Interviewer: The target is the ferric uptake regulation protein from unclassified Acidobacteriota.

Target sequence: MNAAGRFARYLSTNRLKMTRTRRAILEEILAIRGHFTADDLLAHFRRRGRDVAPATLYRTLARLVEAGLVHRIDMAKGQARYEPMFGRHHHDHMICVSCGKIIEFENRTIERIQADVCRRKRFTLVEHTHQLRGHCAQCSQNGTPAARPRGAS

Starting minibinder: MRPRDEEGERLADRAFDRLFRRLAREGMGWNERWRRADRAAQAVLRALDDPERVDRILAEARR

The predicted pose of the binder on its target:
């Protein structure tokens, strides 16, 4: 079943309809490569001459997260980030706490360990998120000495 | 079921939009604005059988 069909099913289960606006939002998100903020998406619609009410866009995005079609990444500072999930390989994130860079990764050993833990607990895994918070290579080179004492700003 | 659910959703969107915009003008951060606006929208959805309560939520969000 394609993403539109999955979203329509989610909407129907929640007594909502796949409106023209909801379909347009989904289609634009599926065309996005990488991560975006809700405001990036709103600006994208405005650049295409489409006037979408911000609340409609934001709440549709929340519905897409609930439906498992979009993943929400909470940031320590600034807006949450989103990424499309349907039709893509699962990947995890490293988040640079200094500059906000998001680095995607996949590791088959981690995936096997998670599957093994779930199997031992008889847990049926639907999805997972794995976020590492630290400093990217560039921020590490620029000012993150290994010996920074506790209490230093 | 369908027309009422969509009407309720439109009212919830209105509450969300009003509060989110107001809190932005007050300088609140994006994530906290989102959480509060979402709570207002959910409160509307829970109060759909009480039009006076919906009106109060919408009025408070506009403040």
């Amino acid at each position: 079943m394609n993403a539109a069909g999955r979203f329509a099913r989610y909407l129907s289960t929640n007594r909502l309809k796949m409106t023209r606006t909801r379909r347009a939002i989904l289609e634009e998100i599926l065309a996005i490569r990488g991560h975006f903020t809700a405001d990036d998406l709103l600006a994208h619609f405005r650049r295409r001459g489409r006037d979408v009410a911000p609340a409609t866009l934001y709440r549709t995005l929340a519905r897409l997260v609930e439906a498992g079609l979009v993943h929400r990444i909470d940031m320590a500072k600034g807006q949450a980030r989103y990424e499309p999930m349907f039709g893509r390989h699962h990947h995890d994130h490293m988040i640079c706490v200094s500059c906000g860079k998001i680095i995607e990764f996949e590791n088959r050993t981690i995936e096997r360990i998670q599957a093994d833990v779930c199997r031992r607990k008889r847990f049926t895994l639907v999805e997972h998120t794995h976020q590492l918070r630290g400093h990217c290579a560039q921020c590490s080179q620029n000012g993150t000495p290994a010996a920074r004492p506790r209490g230093a700003s | 079921m369908r027309p009422r659910d969509e009407e309720g959703e439109r009212l919830a969107d209105r509450a969300f939009d009003r509060l989110f915009r107001r809190l932005a003008r007050e300088g609140m951060g994006w994530n906290e604005r989102w959480r509060r606006a979402d709570r207002a929208a959910q409160a509307v959805l829970r109060a759909l059988d009480d039009p006076e309560r919906v009106d109060r939520i919408l009025a408070e969000a506009r403040r």

Designer: Every structure and every verdict on binding here is computed, not measured.

Interviewer: What happens with E9->Y and N31->R in the binder?

Designer: Predicted affinity is much lower, and the variant has no reliable placement. In helix 1, E9 forms salt bridges with target R59 and R63, which tyrosine cannot replace. In helix 2, N31 hydrogen-bonds to target R72 and the G78 backbone, where arginine could meet repulsion. Either mutation may be responsible.

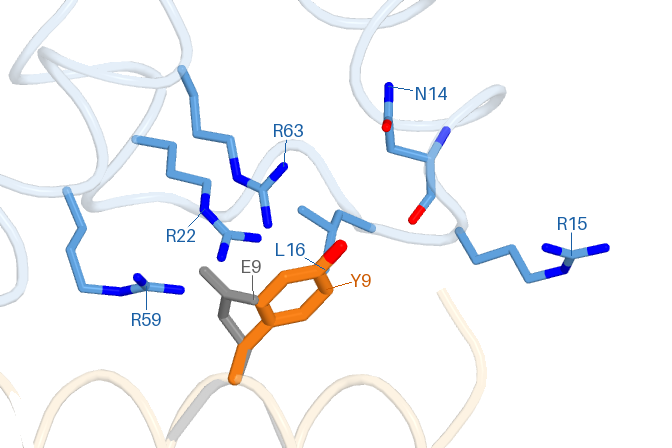
E9->Y overlaid on the starting pose near target L16, R22, R59 and R63, with the old side chain gray, the new one orange and target residues blue. Here and below, any dashes link polar atoms that lie close in one sampled model; the text goes by what most predictions agree on, which may be fewer bonds.

Interviewer: What about E6->D with E9->Q?

Designer: This pair has lower predicted affinity and an uncertain pose. Binder E6 reaches target L16, R22 and the K17 backbone. Aspartate may fall short of them, while glutamine removes the charge E9 offers the target's arginines.

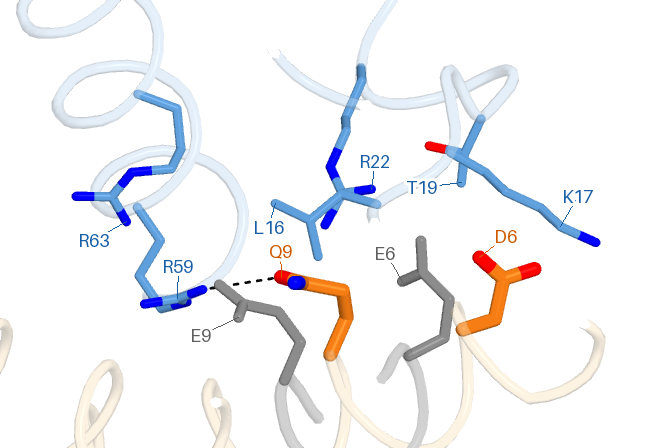
E6->D and E9->Q with target L16, K17, R22, R59 and R63.

Interviewer: And D17->W with Q42->D?

Designer: Predicted affinity is lower. Binder D17 rests against target A55, and Q42, in helix 2, only grazes target R59. Tryptophan might crowd A55, but without a dependable pose the cause stays open.

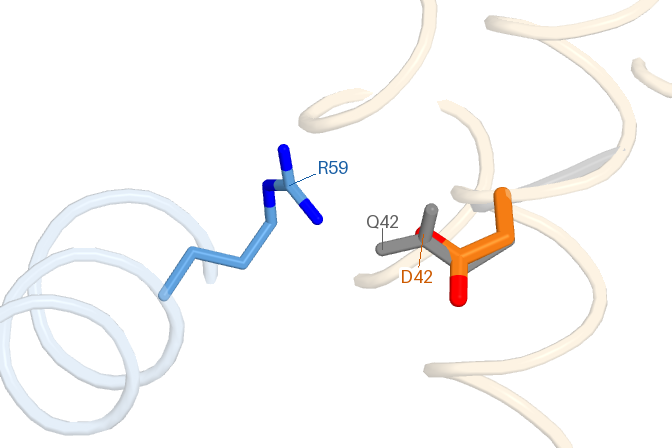
Q42->D overlaid on the starting pose beside target R59.

Interviewer: How do M1->F and E9->R fare?

Designer: They give much lower predicted affinity and no settled pose. The binder's terminal M1 lies against target R15. The likelier problem is reversing E9's charge, which could turn attraction to target R59 and R63 into repulsion.

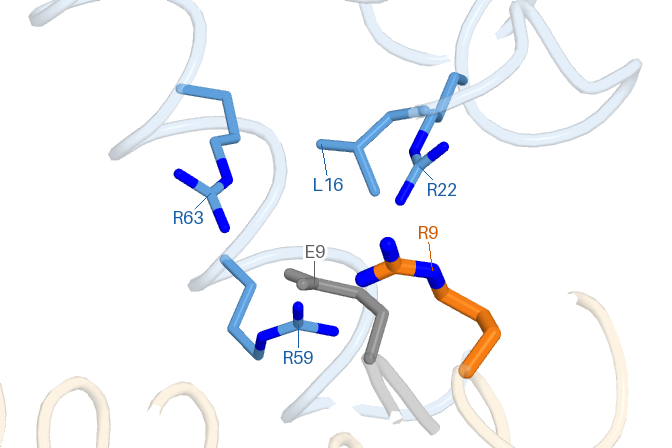
E9->R with target L16, R22, R59 and R63.

Interviewer: Suppose the mutations are F16->Y and N31->T.

Designer: Predicted affinity ends up lower, with the placement unclear. Binder F16 nestles against target A55, Y58 and R59, where an added hydroxyl may be hard to accommodate. Threonine may also miss N31's hydrogen bonds to target R72 and G78.

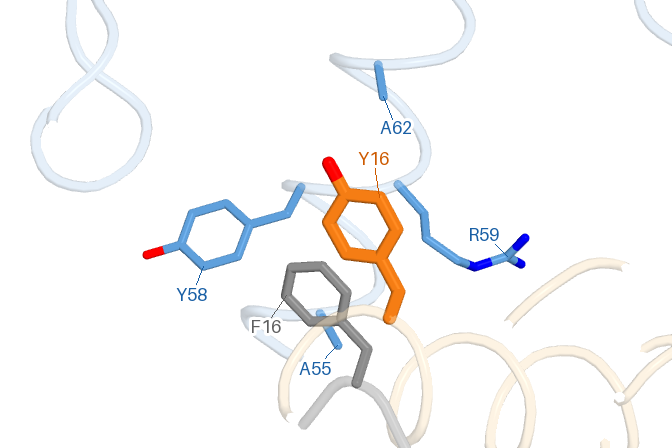
F16->Y with target A55, Y58, R59 and A62.

Interviewer: What do P3->R and Q42->L do?

Designer: Predicted affinity is much higher, and this variant becomes the template. Binder position 3 makes no lasting target contact either way. L42 lies against target R63, plausibly suiting the nonpolar stem of that arginine. Elsewhere, binder D38 gains a salt bridge to R63, W30 meets target Y58, and W34 hydrogen-bonds to the Y58 backbone. The interface seems to resettle, though neither mutation can take sole credit.

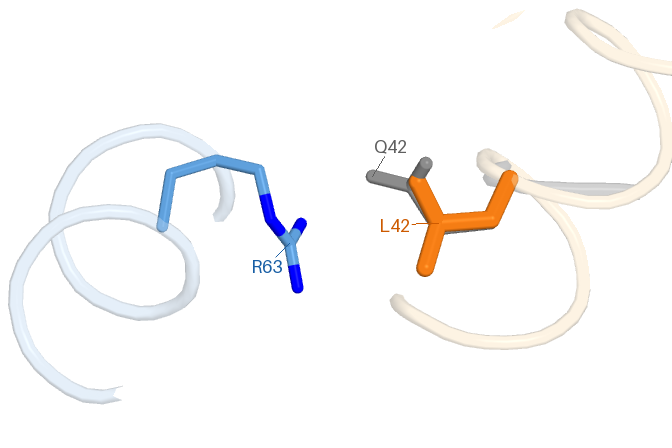
Q42->L beside target R63, with the old binder overlaid on the new pose.

Interviewer: What about W34->F alone?

Designer: It gives higher predicted affinity and joins the template. In helix 2, W34 touches target Y58, L61, A62, R72 and Y82. Phenylalanine keeps only Y58 and A62 and gives up the backbone hydrogen bond. The smaller ring may fit more comfortably, but the contacts alone don't explain the gain.

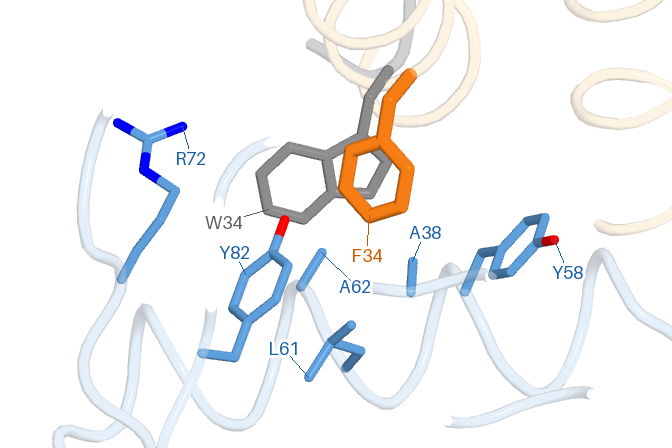
W34->F with target Y58, L61, A62, R72 and Y82.

Interviewer: And D13->H with W30->T?

Designer: Much lower affinity is predicted, without a trustworthy pose. In helix 1, D13 touches target A55, hydrogen-bonds to T56 and forms a salt bridge with R59. In helix 2, W30 covers target A38, Y58 and Q79. The variant removes both a negative charge and a broad ring, and either loss could matter.

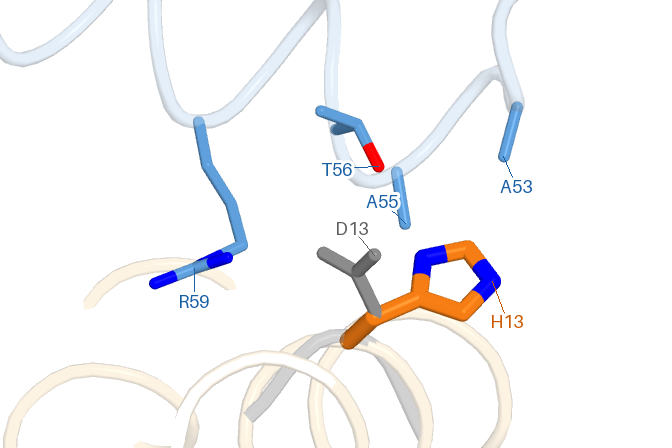
D13->H overlaid on the template's pose near target A55, T56 and R59.

Interviewer: Does L42->V make a difference?

Designer: Predicted affinity is about the same, so the template keeps leucine. The shorter valine only brushes target R63, suggesting that close packing here is not essential.

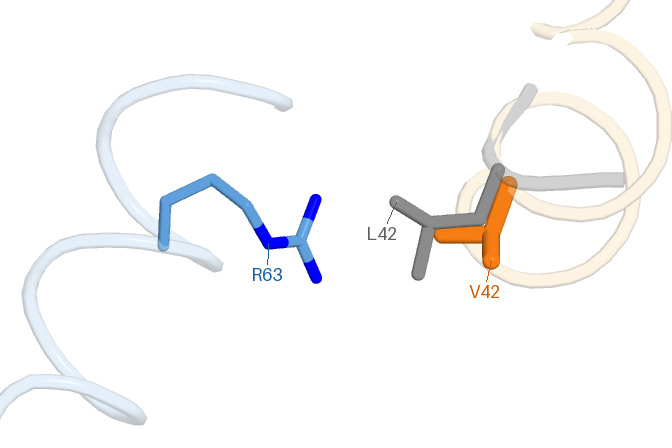
L42->V beside target R63.

Interviewer: How about E9->D with A12->V?

Designer: Predicted affinity is much lower. In the template, E9 pairs with target R22 and R59, but D9 holds only R22. V12 presses against R59, which alanine just skims. Binder L45 gains target L16, while binder D13 loses target A55. The shorter acid or the added bulk may unsettle helix 1.

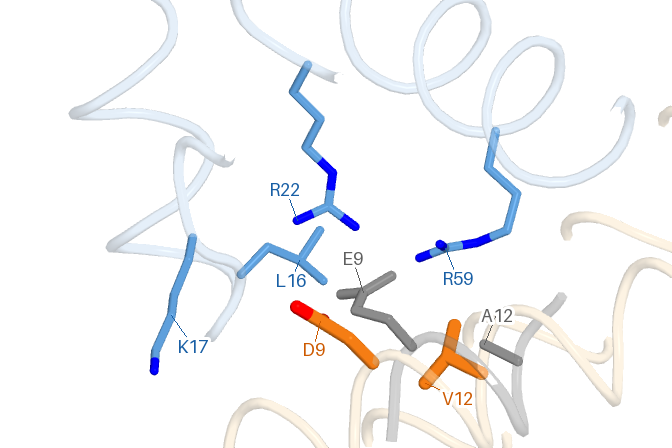
E9->D and A12->V with target L16, K17, R22 and R59.

Interviewer: What does D13->E do by itself?

Designer: It leaves predicted affinity much lower. Glutamate still touches target A55 and hydrogen-bonds to T56, but loses the packing against T56 and the salt bridge to R59. The charge is unchanged, so this site appears to need aspartate's shorter reach.

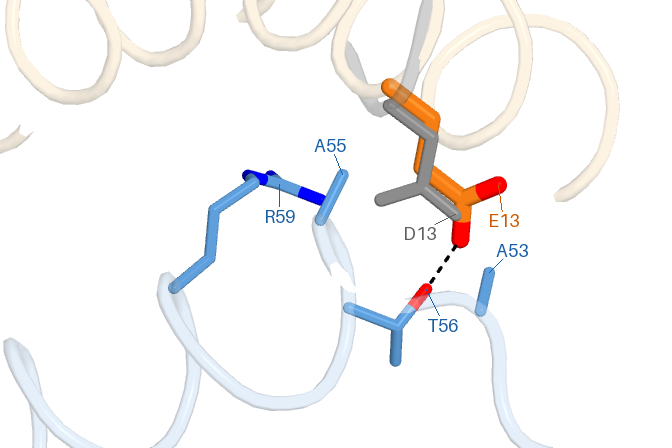
D13->E with target A55, T56 and R59.

Interviewer: And E9->D with W30->Q?

Designer: The prediction is for much lower affinity. Here D9 keeps the salt bridges to target R22 and R59, whereas Q30 retains target Q79 but loses A38 and Y58. That points toward the missing ring, although the aspartate may contribute too.

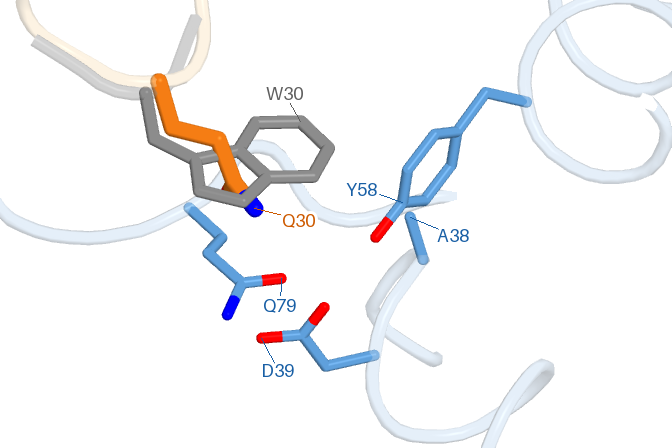
W30->Q with target A38, Y58 and Q79.

Interviewer: What comes of D13->K and L42->F?

Designer: Predicted affinity is much lower, and no convincing pose emerges. Lysine puts a positive charge where D13 pairs with target R59, probably causing repulsion. Phenylalanine adds bulk where L42 meets target R63, but its share is unknown.

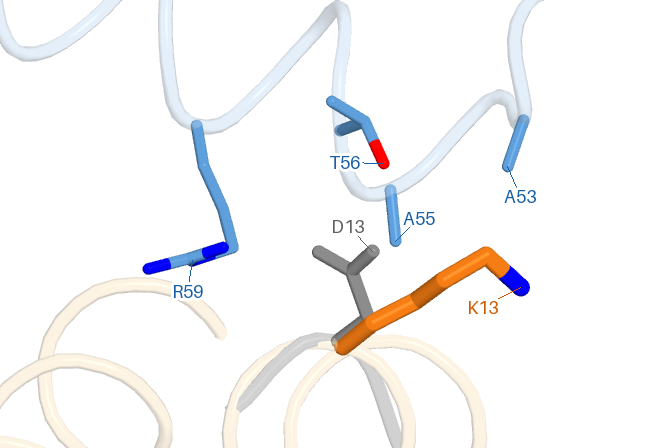
D13->K overlaid on the template's pose near target A55, T56 and R59.

Interviewer: What about R18->L with F34->L?

Designer: Predicted affinity hardly moves, and the template stands. Neither residue at binder position 18, in helix 1, steadily touches the target. L34 keeps target Y58 but loses A62, so a nonpolar side chain without a ring seems tolerable there.

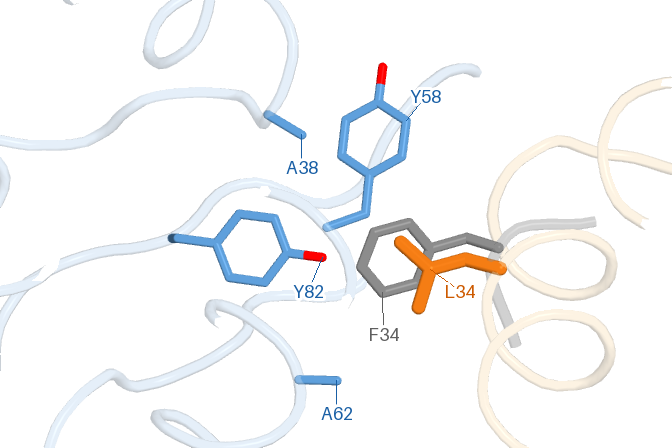
F34->L with target A38, Y58, A62 and Y82.

Interviewer: And N31->M?

Designer: Predicted affinity is lower. The template's N31 hydrogen-bonds to the backbone of target G78 and A80 and touches Q79. Methionine's side chain cannot replace those bonds and leans on target R72 instead, while binder W30 loses target Y58. The target's loop seems to prefer a polar partner.

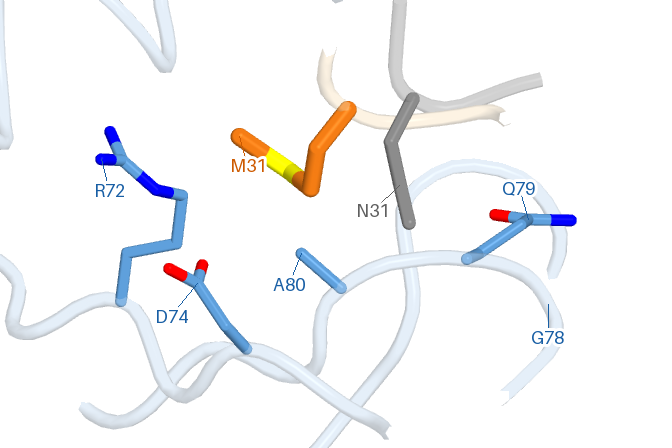
N31->M with target R72, G78, Q79 and A80.

Interviewer: How do E9->N and A12->R turn out?

Designer: Their predicted affinity is much lower, with the pose in doubt. Asparagine removes the charge that pairs with target R22 and R59, and arginine replaces a small alanine beside R59. Both plausibly work against this positive patch.

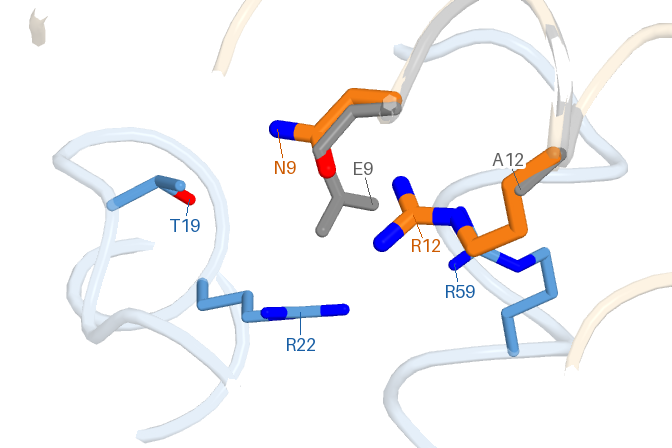
E9->N and A12->R overlaid on the template's pose near target T19, R22 and R59.

Interviewer: And W30->F with N31->E?

Designer: Predicted affinity is essentially unchanged, so neither is carried forward. F30 still covers target A38, Y58 and Q79. E31 loses the hydrogen bond to target G78, but bonds to the A80 backbone, touches Q79 and adds a salt bridge to R72. Together they seem to fill the same roles.

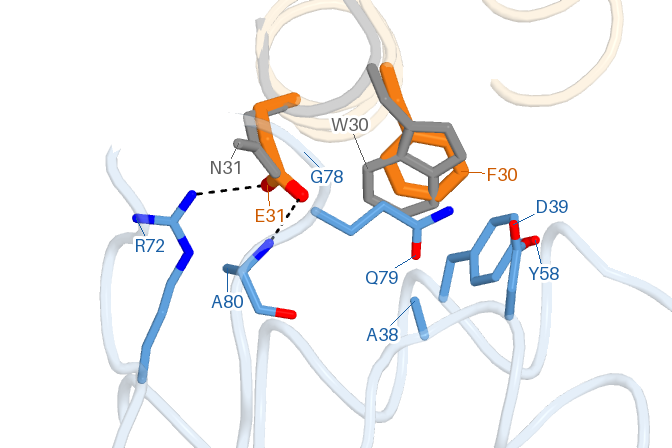
W30->F and N31->E with target A38, Y58, R72, G78, Q79 and A80.

Interviewer: Which design is best overall?

Designer: The template carrying P3->R, Q42->L and W34->F. Its predicted affinity is much higher than the starting design's, and its interface is modelled with confidence.

Final sequence: MRRRDEEGERLADRAFDRLFRRLAREGMGWNERFRRADRAALAVLRALDDPERVDRILAEARR

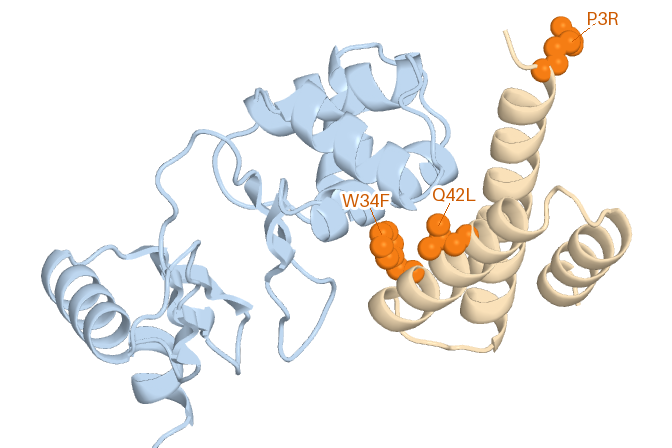
The final complex, with the target pale blue, the binder pale orange and side chains that differ from the start as orange spheres.

Interviewer: So what does this target want from a binder?

Designer: The predictions favor acids facing its arginines: binder E9 toward target R22 and R59, D13 toward R59 and T56, and D38 toward R63. The evidence is clearest at 13, where even glutamate fares badly. Every replacement of E9 lowers predicted affinity, though always alongside another mutation.

Around target Y58, they favor nonpolar side chains: the binder's F16 and F20, an aromatic at 30, and phenylalanine over tryptophan at 34, where leucine also seems acceptable. Binder position 31 suits a polar group that can hydrogen-bond to the target's G78 to A80 loop, and 42 takes leucine or valine beside target R63.

The predictions argue against positive charge or extra bulk at binder positions 9, 12 and 13, against losing the ring at 30, and against methionine at 31.